The target is a carboxypeptidase regulatory-like domain-containing protein from Gemmataceae.

Target sequence: MANFKFPRRFLRGFLGLALVFTGTACSQDSRTPVYPVQGELRYRGKPVAGAWVVFHATQGDRLRALKPFGKTDASGAFQLRTYEGTDGAPAAEYAVTVTWPGPIPKGDPDATEGPDQFRGRYADPTQSKWKVRIEPGENRLPRMDLESADRPG

Starting minibinder sequence: DDEEIRELFEAFEDELDDVKSVAEFREKFLEFLFRNPRDLRRFFRRRRVRRRYRRFMRDLEEEEADVAPDEFARVLKRMLREFYRRILRRR

All structures and binding outcomes described here are computed predictions, not measurements.

Q: What does Leu8Tyr do to the starting design?

A: It is predicted to be deleterious. Leu8, in the binder's first helix, rests against target Leu63. Tyrosine keeps that contact and adds a hydrogen bond to target Arg62, but binder Glu7, Arg35 and Pro37 lose their contacts with target Leu63, Val54 and Ala123, respectively. The larger ring may disturb how the binder sits. The starting design remains the incumbent, the best so far and the base for each mutant.

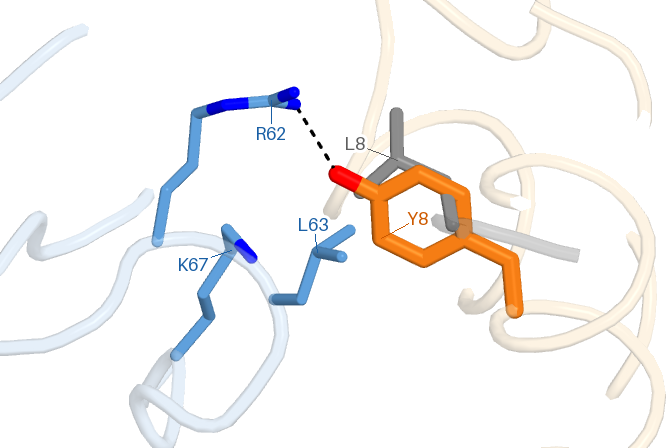
Leu8Tyr near target Arg62, Leu63 and Lys67, with the old side chain gray, the new one orange and target residues blue. Throughout, dashed lines are the polar contacts of just the one model drawn; a bond that most other predictions lack is treated as absent in the text.

Q: How does Glu71Gln compare?

A: The predicted effect is neutral, and the mutation is not kept. Neither side chain at this position in the fourth helix makes a lasting contact with the target, so the charge appears dispensable.

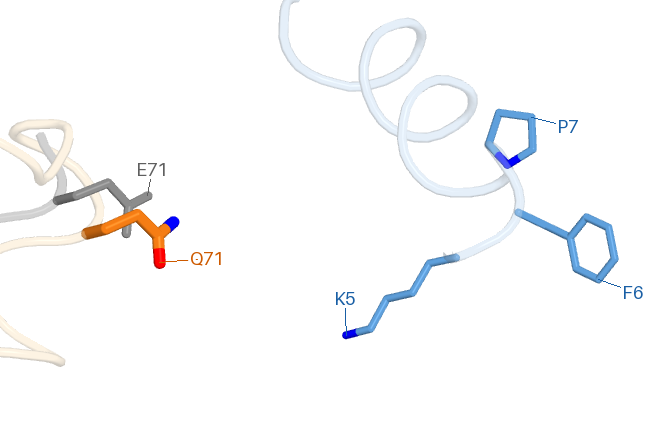
Glu71Gln, shown with target Lys5, Phe6 and Pro7.

Q: What about Ala68Ser?

A: Predicted affinity is essentially unchanged. Position 68 lies in a binder loop, where neither alanine nor serine engages the target consistently. The added hydroxyl has no evident partner there, and the incumbent stays.

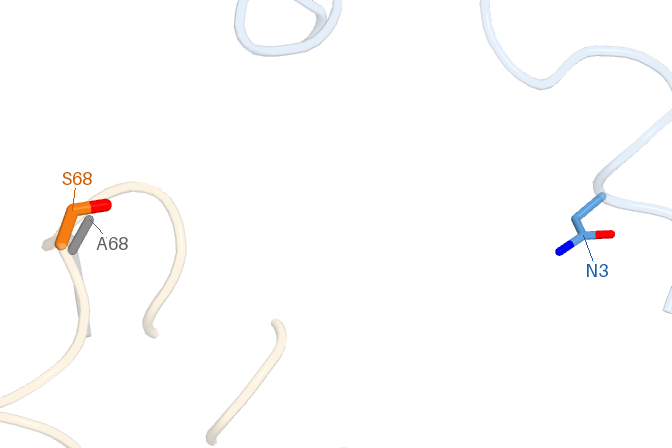
Ala68Ser, shown with target Asn3.

Q: What happens with Glu31Asp?

A: This is a far poorer predicted binder, with no reliable docked arrangement. Glu31, in the second helix, lies against target Trp52 and Phe69 while forming a salt bridge with target Arg81. Aspartate has the same charge but is one methylene shorter, probably too short to serve both the aromatic rings and the arginine. Glutamate is retained.

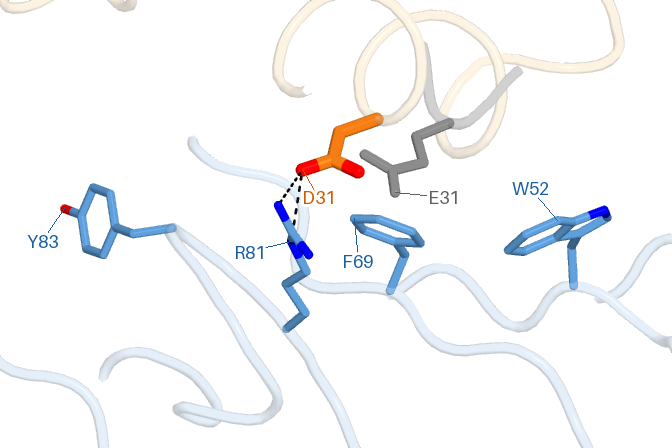
Glu31Asp amid target Trp52, Phe69, Arg81 and Tyr83.

Q: How does Phe34Trp fare?

A: It is expected to reduce affinity and is discarded. Phe34, in the second helix, sits against target Trp52, Thr99, Pro101 and Glu113. Tryptophan touches the same residues, while the salt bridge from binder Arg41 to target Glu113 disappears. The bulkier ring may fit less comfortably, though the contacts do not settle the cause.

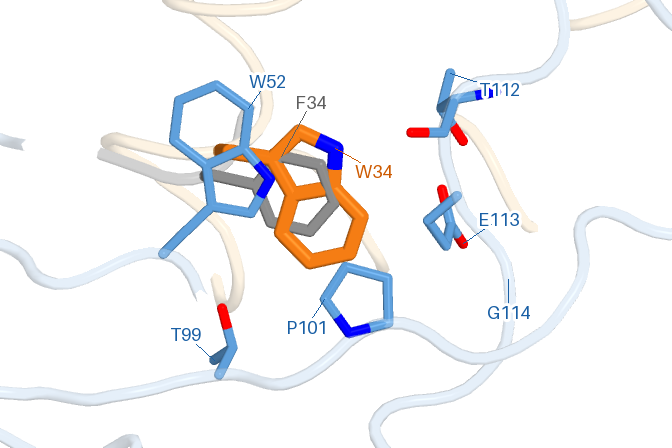
Phe34Trp beside target Trp52, Thr99, Pro101 and Glu113.

Q: What is the effect of Asp39Gln?

A: The predicted effect is strongly negative, so Asp39 stays. This second-helix aspartate pairs with target Arg62, whereas uncharged glutamine finds no stable partner. Binder Glu4 also loses its salt bridge to Arg62, binder Pro37 leaves target Ala123, and binder Arg41 parts from target Glu113. The charge pair seems to anchor more than its immediate surroundings.

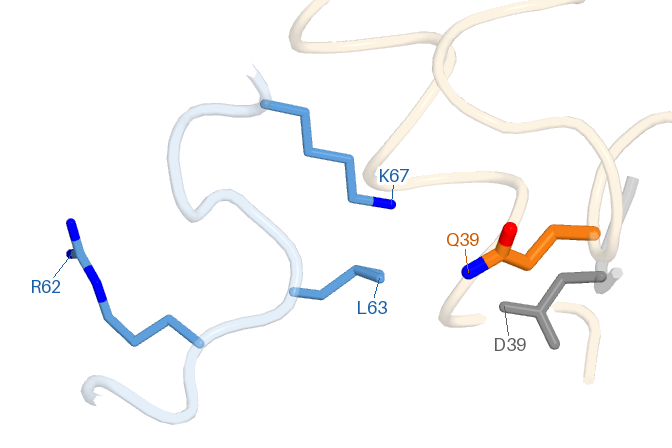
Asp39Gln near target Arg62, Leu63 and Lys67.

Q: How does Ala11Asp/Arg35Tyr/Glu71Val perform?

A: The mutant is predicted to be highly deleterious and is dropped. It cannot be placed on the target with confidence. In the incumbent, first-helix Ala11 only grazes target Leu63 and Arg64, Glu71 has no regular partner, and second-helix Arg35 lies along target Val54, Lys67 and Phe69. Replacing that long, flexible arginine with a rigid ring is a plausible cause, but the mutations cannot be judged separately.

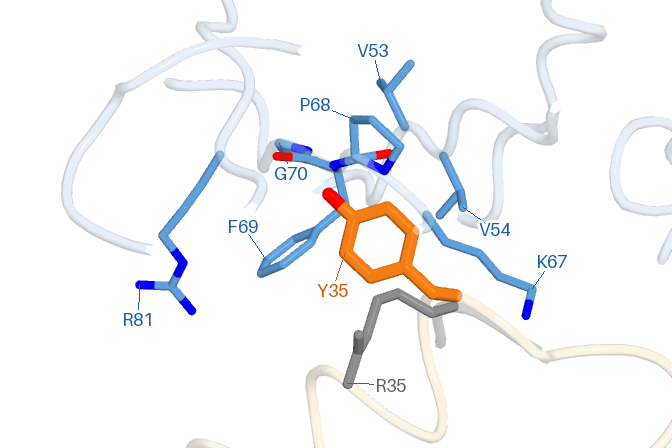
Arg35Tyr near target Val54, Lys67 and Phe69, with the mutant overlaid on the incumbent's pose.

Q: What does Glu71Pro do?

A: It is expected to reduce affinity sharply, and no dependable binding pose emerges. Glu71 has no persistent target contact, and glutamine was tolerated here, so the backbone is the likely problem. Proline lacks an amide hydrogen and may distort the fourth helix. The incumbent is unchanged.

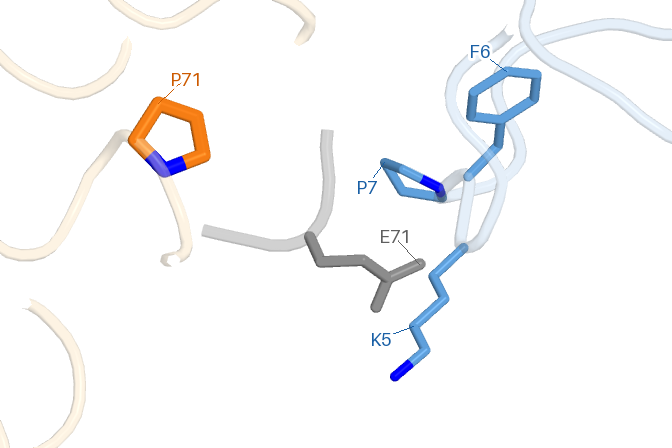
Glu71Pro with target Lys5, Phe6 and Pro7, the mutant superimposed on the incumbent's pose.

Q: What comes of Leu33Arg?

A: This is a better predicted binder and becomes the incumbent. Leu33, in the second helix, only brushes target Glu113. Arginine forms a salt bridge with it and a hydrogen bond to target Thr112, while binder Arg41 gives up its own bridge to Glu113. A long, positive side chain appears to suit this acidic target loop better than a hydrophobic one.

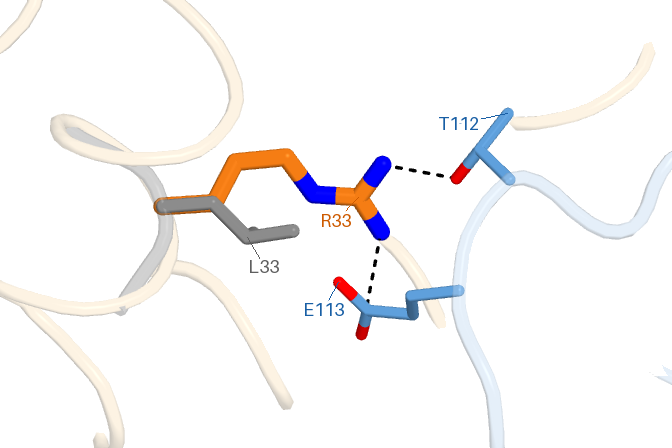
Leu33Arg beside target Thr112 and Glu113.

Q: How does Arg50Leu compare with the Leu33Arg incumbent?

A: The predicted effect is negative, and Arg50 is kept. From the third helix, the arginine lies against target Asp110, but leucine makes no sustained contact. Binder Arg54 and Arg58 gain salt bridges to target Asp108 and Asp110, respectively, without making up the loss. Leucine probably offers too little reach and polarity for this acidic stretch.

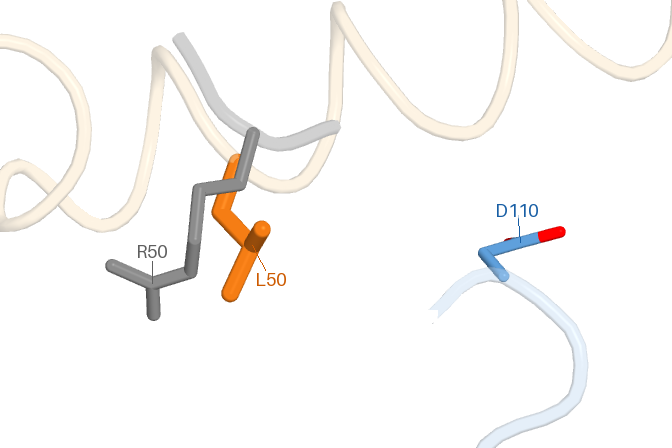
Arg50Leu near target Asp110.

Q: What happens with Glu31Asp/Tyr53Phe/Arg54Gln?

A: It is a much poorer predicted binder and is set aside. The pose shifts, with Asp31 keeping target Phe69 and Arg81 but losing Trp52. In the third helix, Phe53 lacks the tyrosine's contact with target Thr112, and Gln54 only skims target Asp110, where arginine formed a salt bridge and also touched Pro109.

New contacts appear, including a salt bridge from binder Asp14 to target Arg64, but binder Leu30 and Phe34 come away from target Trp52 and Pro101, respectively. Glu31Asp was very damaging alone in the starting design, so the part played by the other mutations is uncertain.

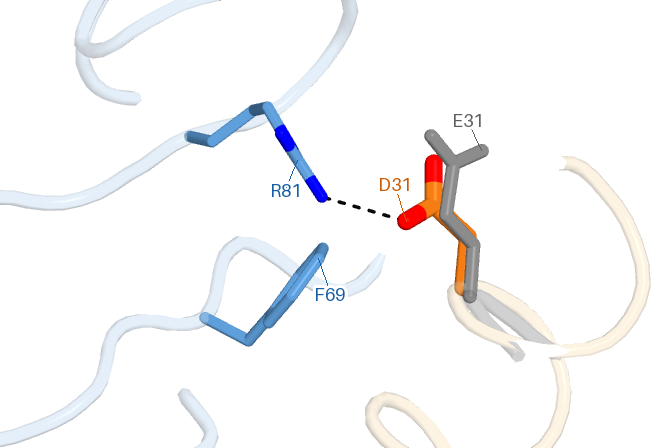
Glu31Asp near target Phe69 and Arg81, with the incumbent overlaid on the mutant's pose.

Q: What does Pro37Tyr do?

A: It is predicted to be beneficial and joins Leu33Arg in the incumbent. Pro37, in the second helix, touches target Ala123. Tyrosine keeps that contact and extends to target Thr99. The ring probably covers surface that proline cannot reach, and removing proline may also ease the helix.

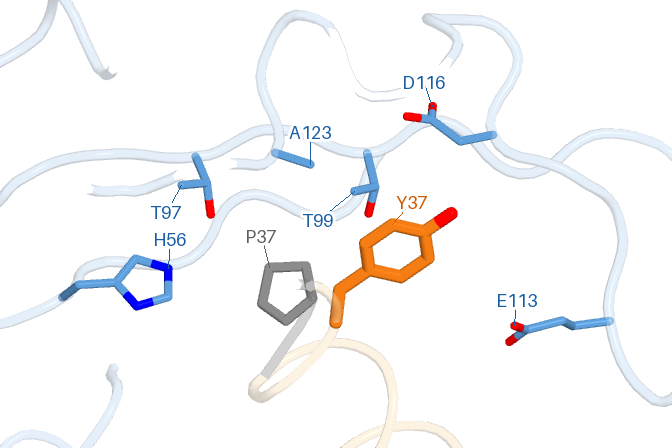
Pro37Tyr among target His56, Thr99, Glu113 and Ala123.

Q: How does Phe34Leu fare?

A: It is expected to reduce affinity, so the incumbent stands. Phenylalanine now spans target Trp52, Thr99 and Pro101, while leucine reaches only Trp52. Binder Leu30 also loses target Trp52, and binder Arg54 loses its packing against target Pro109. A short, branched side chain seems unable to stretch across this patch.

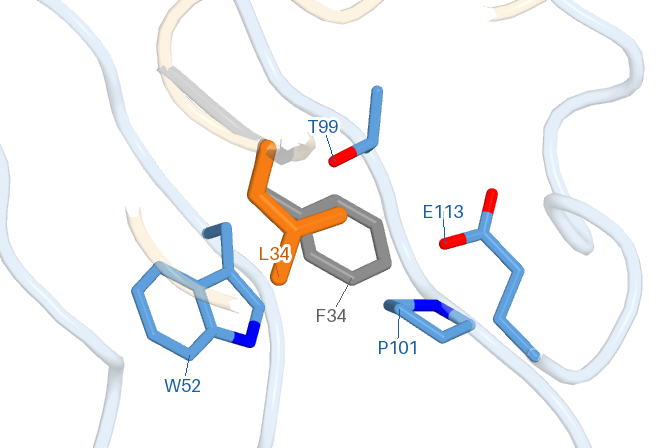
Phe34Leu beside target Trp52, Thr99 and Pro101.

Q: And Phe34Tyr?

A: This mutation is predicted to be neutral and is not adopted. Tyrosine meets target Trp52, Thr99 and Pro101 just as phenylalanine does. The shared ring apparently does the work, with the hydroxyl adding little.

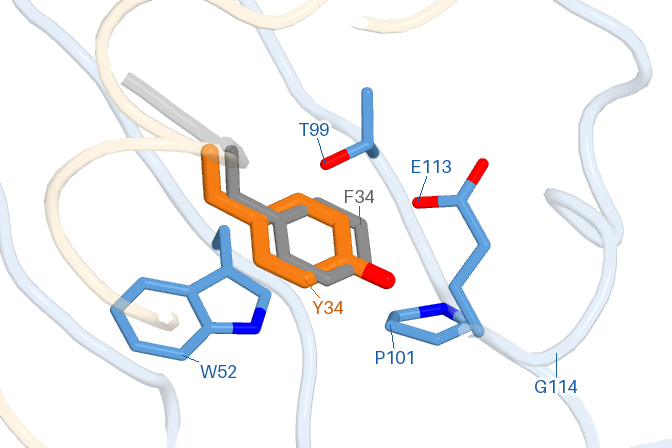
Phe34Tyr beside target Trp52, Thr99, Pro101 and Glu113.

Q: What is the effect of Phe34Leu/Arg50Asn/Arg54His?

A: The predicted effect is negative, and none of these mutations is carried forward. Leu34 again touches only target Trp52. Asn50 loses the arginine's packing and backbone hydrogen bond with target Asp110. His54 touches and hydrogen bonds to Asp110, but lacks the arginine's salt bridge there and its contacts with target Pro109. Since Phe34Leu is unfavorable alone, the cost of replacing the arginines is unclear.

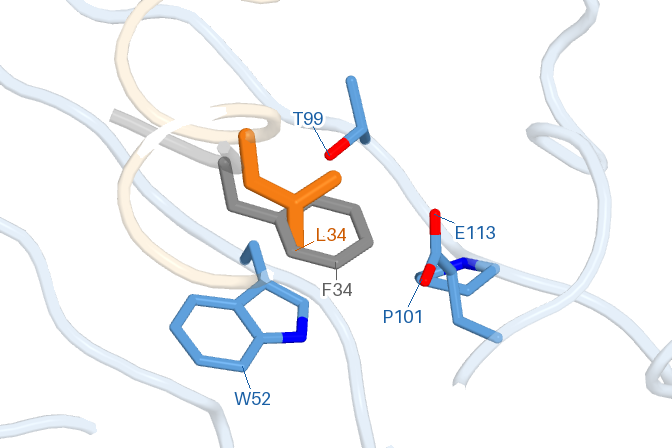
Phe34Leu from the triple mutant, with target Trp52, Thr99 and Pro101.

Q: How does Arg33Gln/Arg38Gly/Arg47Glu compare?

A: It is predicted to be deleterious and is rejected. Gln33 makes only glancing contact with target Thr112 and Glu113, in place of a hydrogen bond and a salt bridge. Gly38, also in the second helix, gives up the salt bridge and packing with target Asp124. In the third helix, Arg47 merely grazed target Asp110, and Glu47 puts a like charge beside it. Binder Arg54 does gain packing against Asp110. Each mutation removes positive charge near an acidic target residue, a likely shared cause, though none is isolated.

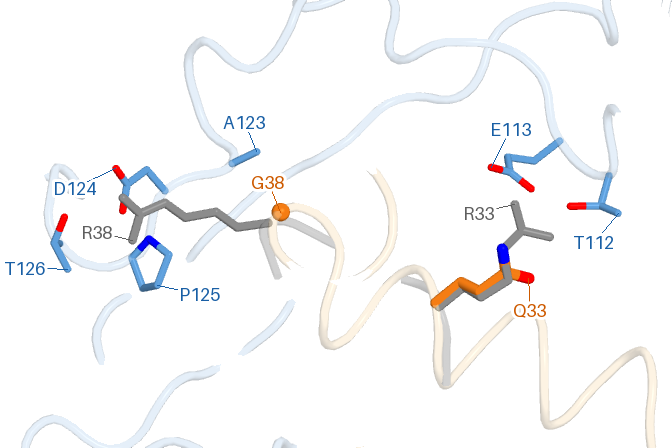
Arg38Gly and Arg33Gln with target Thr112, Glu113, Asp124 and Pro125.

Q: What does Glu7Ile/Phe34Met/Arg42Pro do?

A: The combination is expected to enhance affinity and becomes the incumbent. Glu7, in the first helix, touched target Leu63 and paired with Arg64, but sat near the like-charged target Asp61. Isoleucine trades that salt bridge for packing against both Leu63 and Arg64, and removes the possible repulsion. Met34 loses target Thr99 but, unlike leucine, reaches Pro101 as well as Trp52. Neither arginine nor proline at second-helix position 42 holds a target contact, and binder Arg54 gains packing against target Asp110. No single mutation can be credited with the gain.

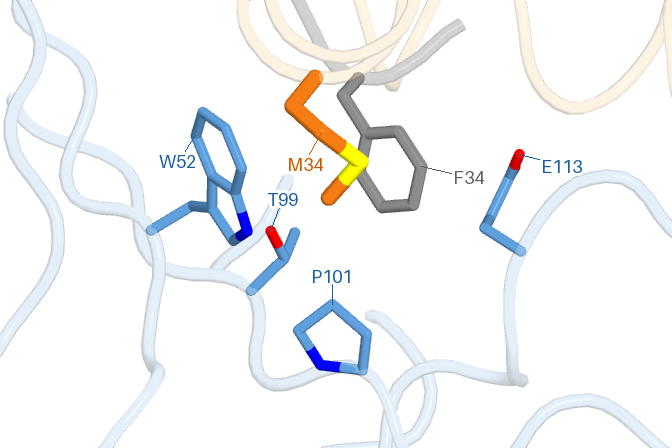
Phe34Met beside target Trp52, Thr99, Pro101 and Glu113.

The best design overall carries Glu7Ile/Leu33Arg/Phe34Met/Pro37Tyr/Arg42Pro. It is a far better predicted binder than the starting design, with a confidently modelled interface.

Final sequence: DDEEIRILFEAFEDELDDVKSVAEFREKFLEFRMRNYRDLRPFFRRRRVRRRYRRFMRDLEEEEADVAPDEFARVLKRMLREFYRRILRRR

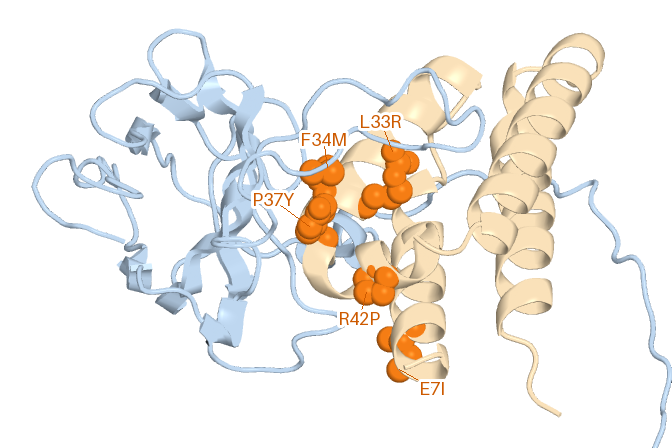
The whole final complex, with the target pale blue, the binder pale orange and side chains that differ from the start as orange spheres.

Q: What does this target want from a binder?

A: The predictions favor an interface centered on the binder's second helix. Leu30, Glu31 and residue 34 cover target Trp52, with full-length glutamate at 31 also reaching target Phe69 and Arg81. Position 34 suits phenylalanine or tyrosine, or methionine in the combination tested, all of which extend to target Pro101. Tyrosine at 37 covers target Thr99 and Ala123, while binder Arg35 and Asn36 sit against target Lys67.

Around this center, the predictions favor complementary charges. Binder Asp39 and Glu4 pair with target Arg62, beside the hydrophobic contacts of binder Ile7 and Leu8 with target Leu63. Binder arginines face the target's acidic loops: 33 at Glu113, 38 at Asp124, and 50 and 54 at Asp110. The support for 38 and 54 comes from contacts and combined mutants only.

The predictions disfavor shortening Glu31, neutralizing Asp39, stripping those arginines, and placing tyrosine at 8 or leucine or tryptophan at 34. Away from the interface, mild substitutions at 68 and 71 are computed to change little, but proline at 71 should be avoided.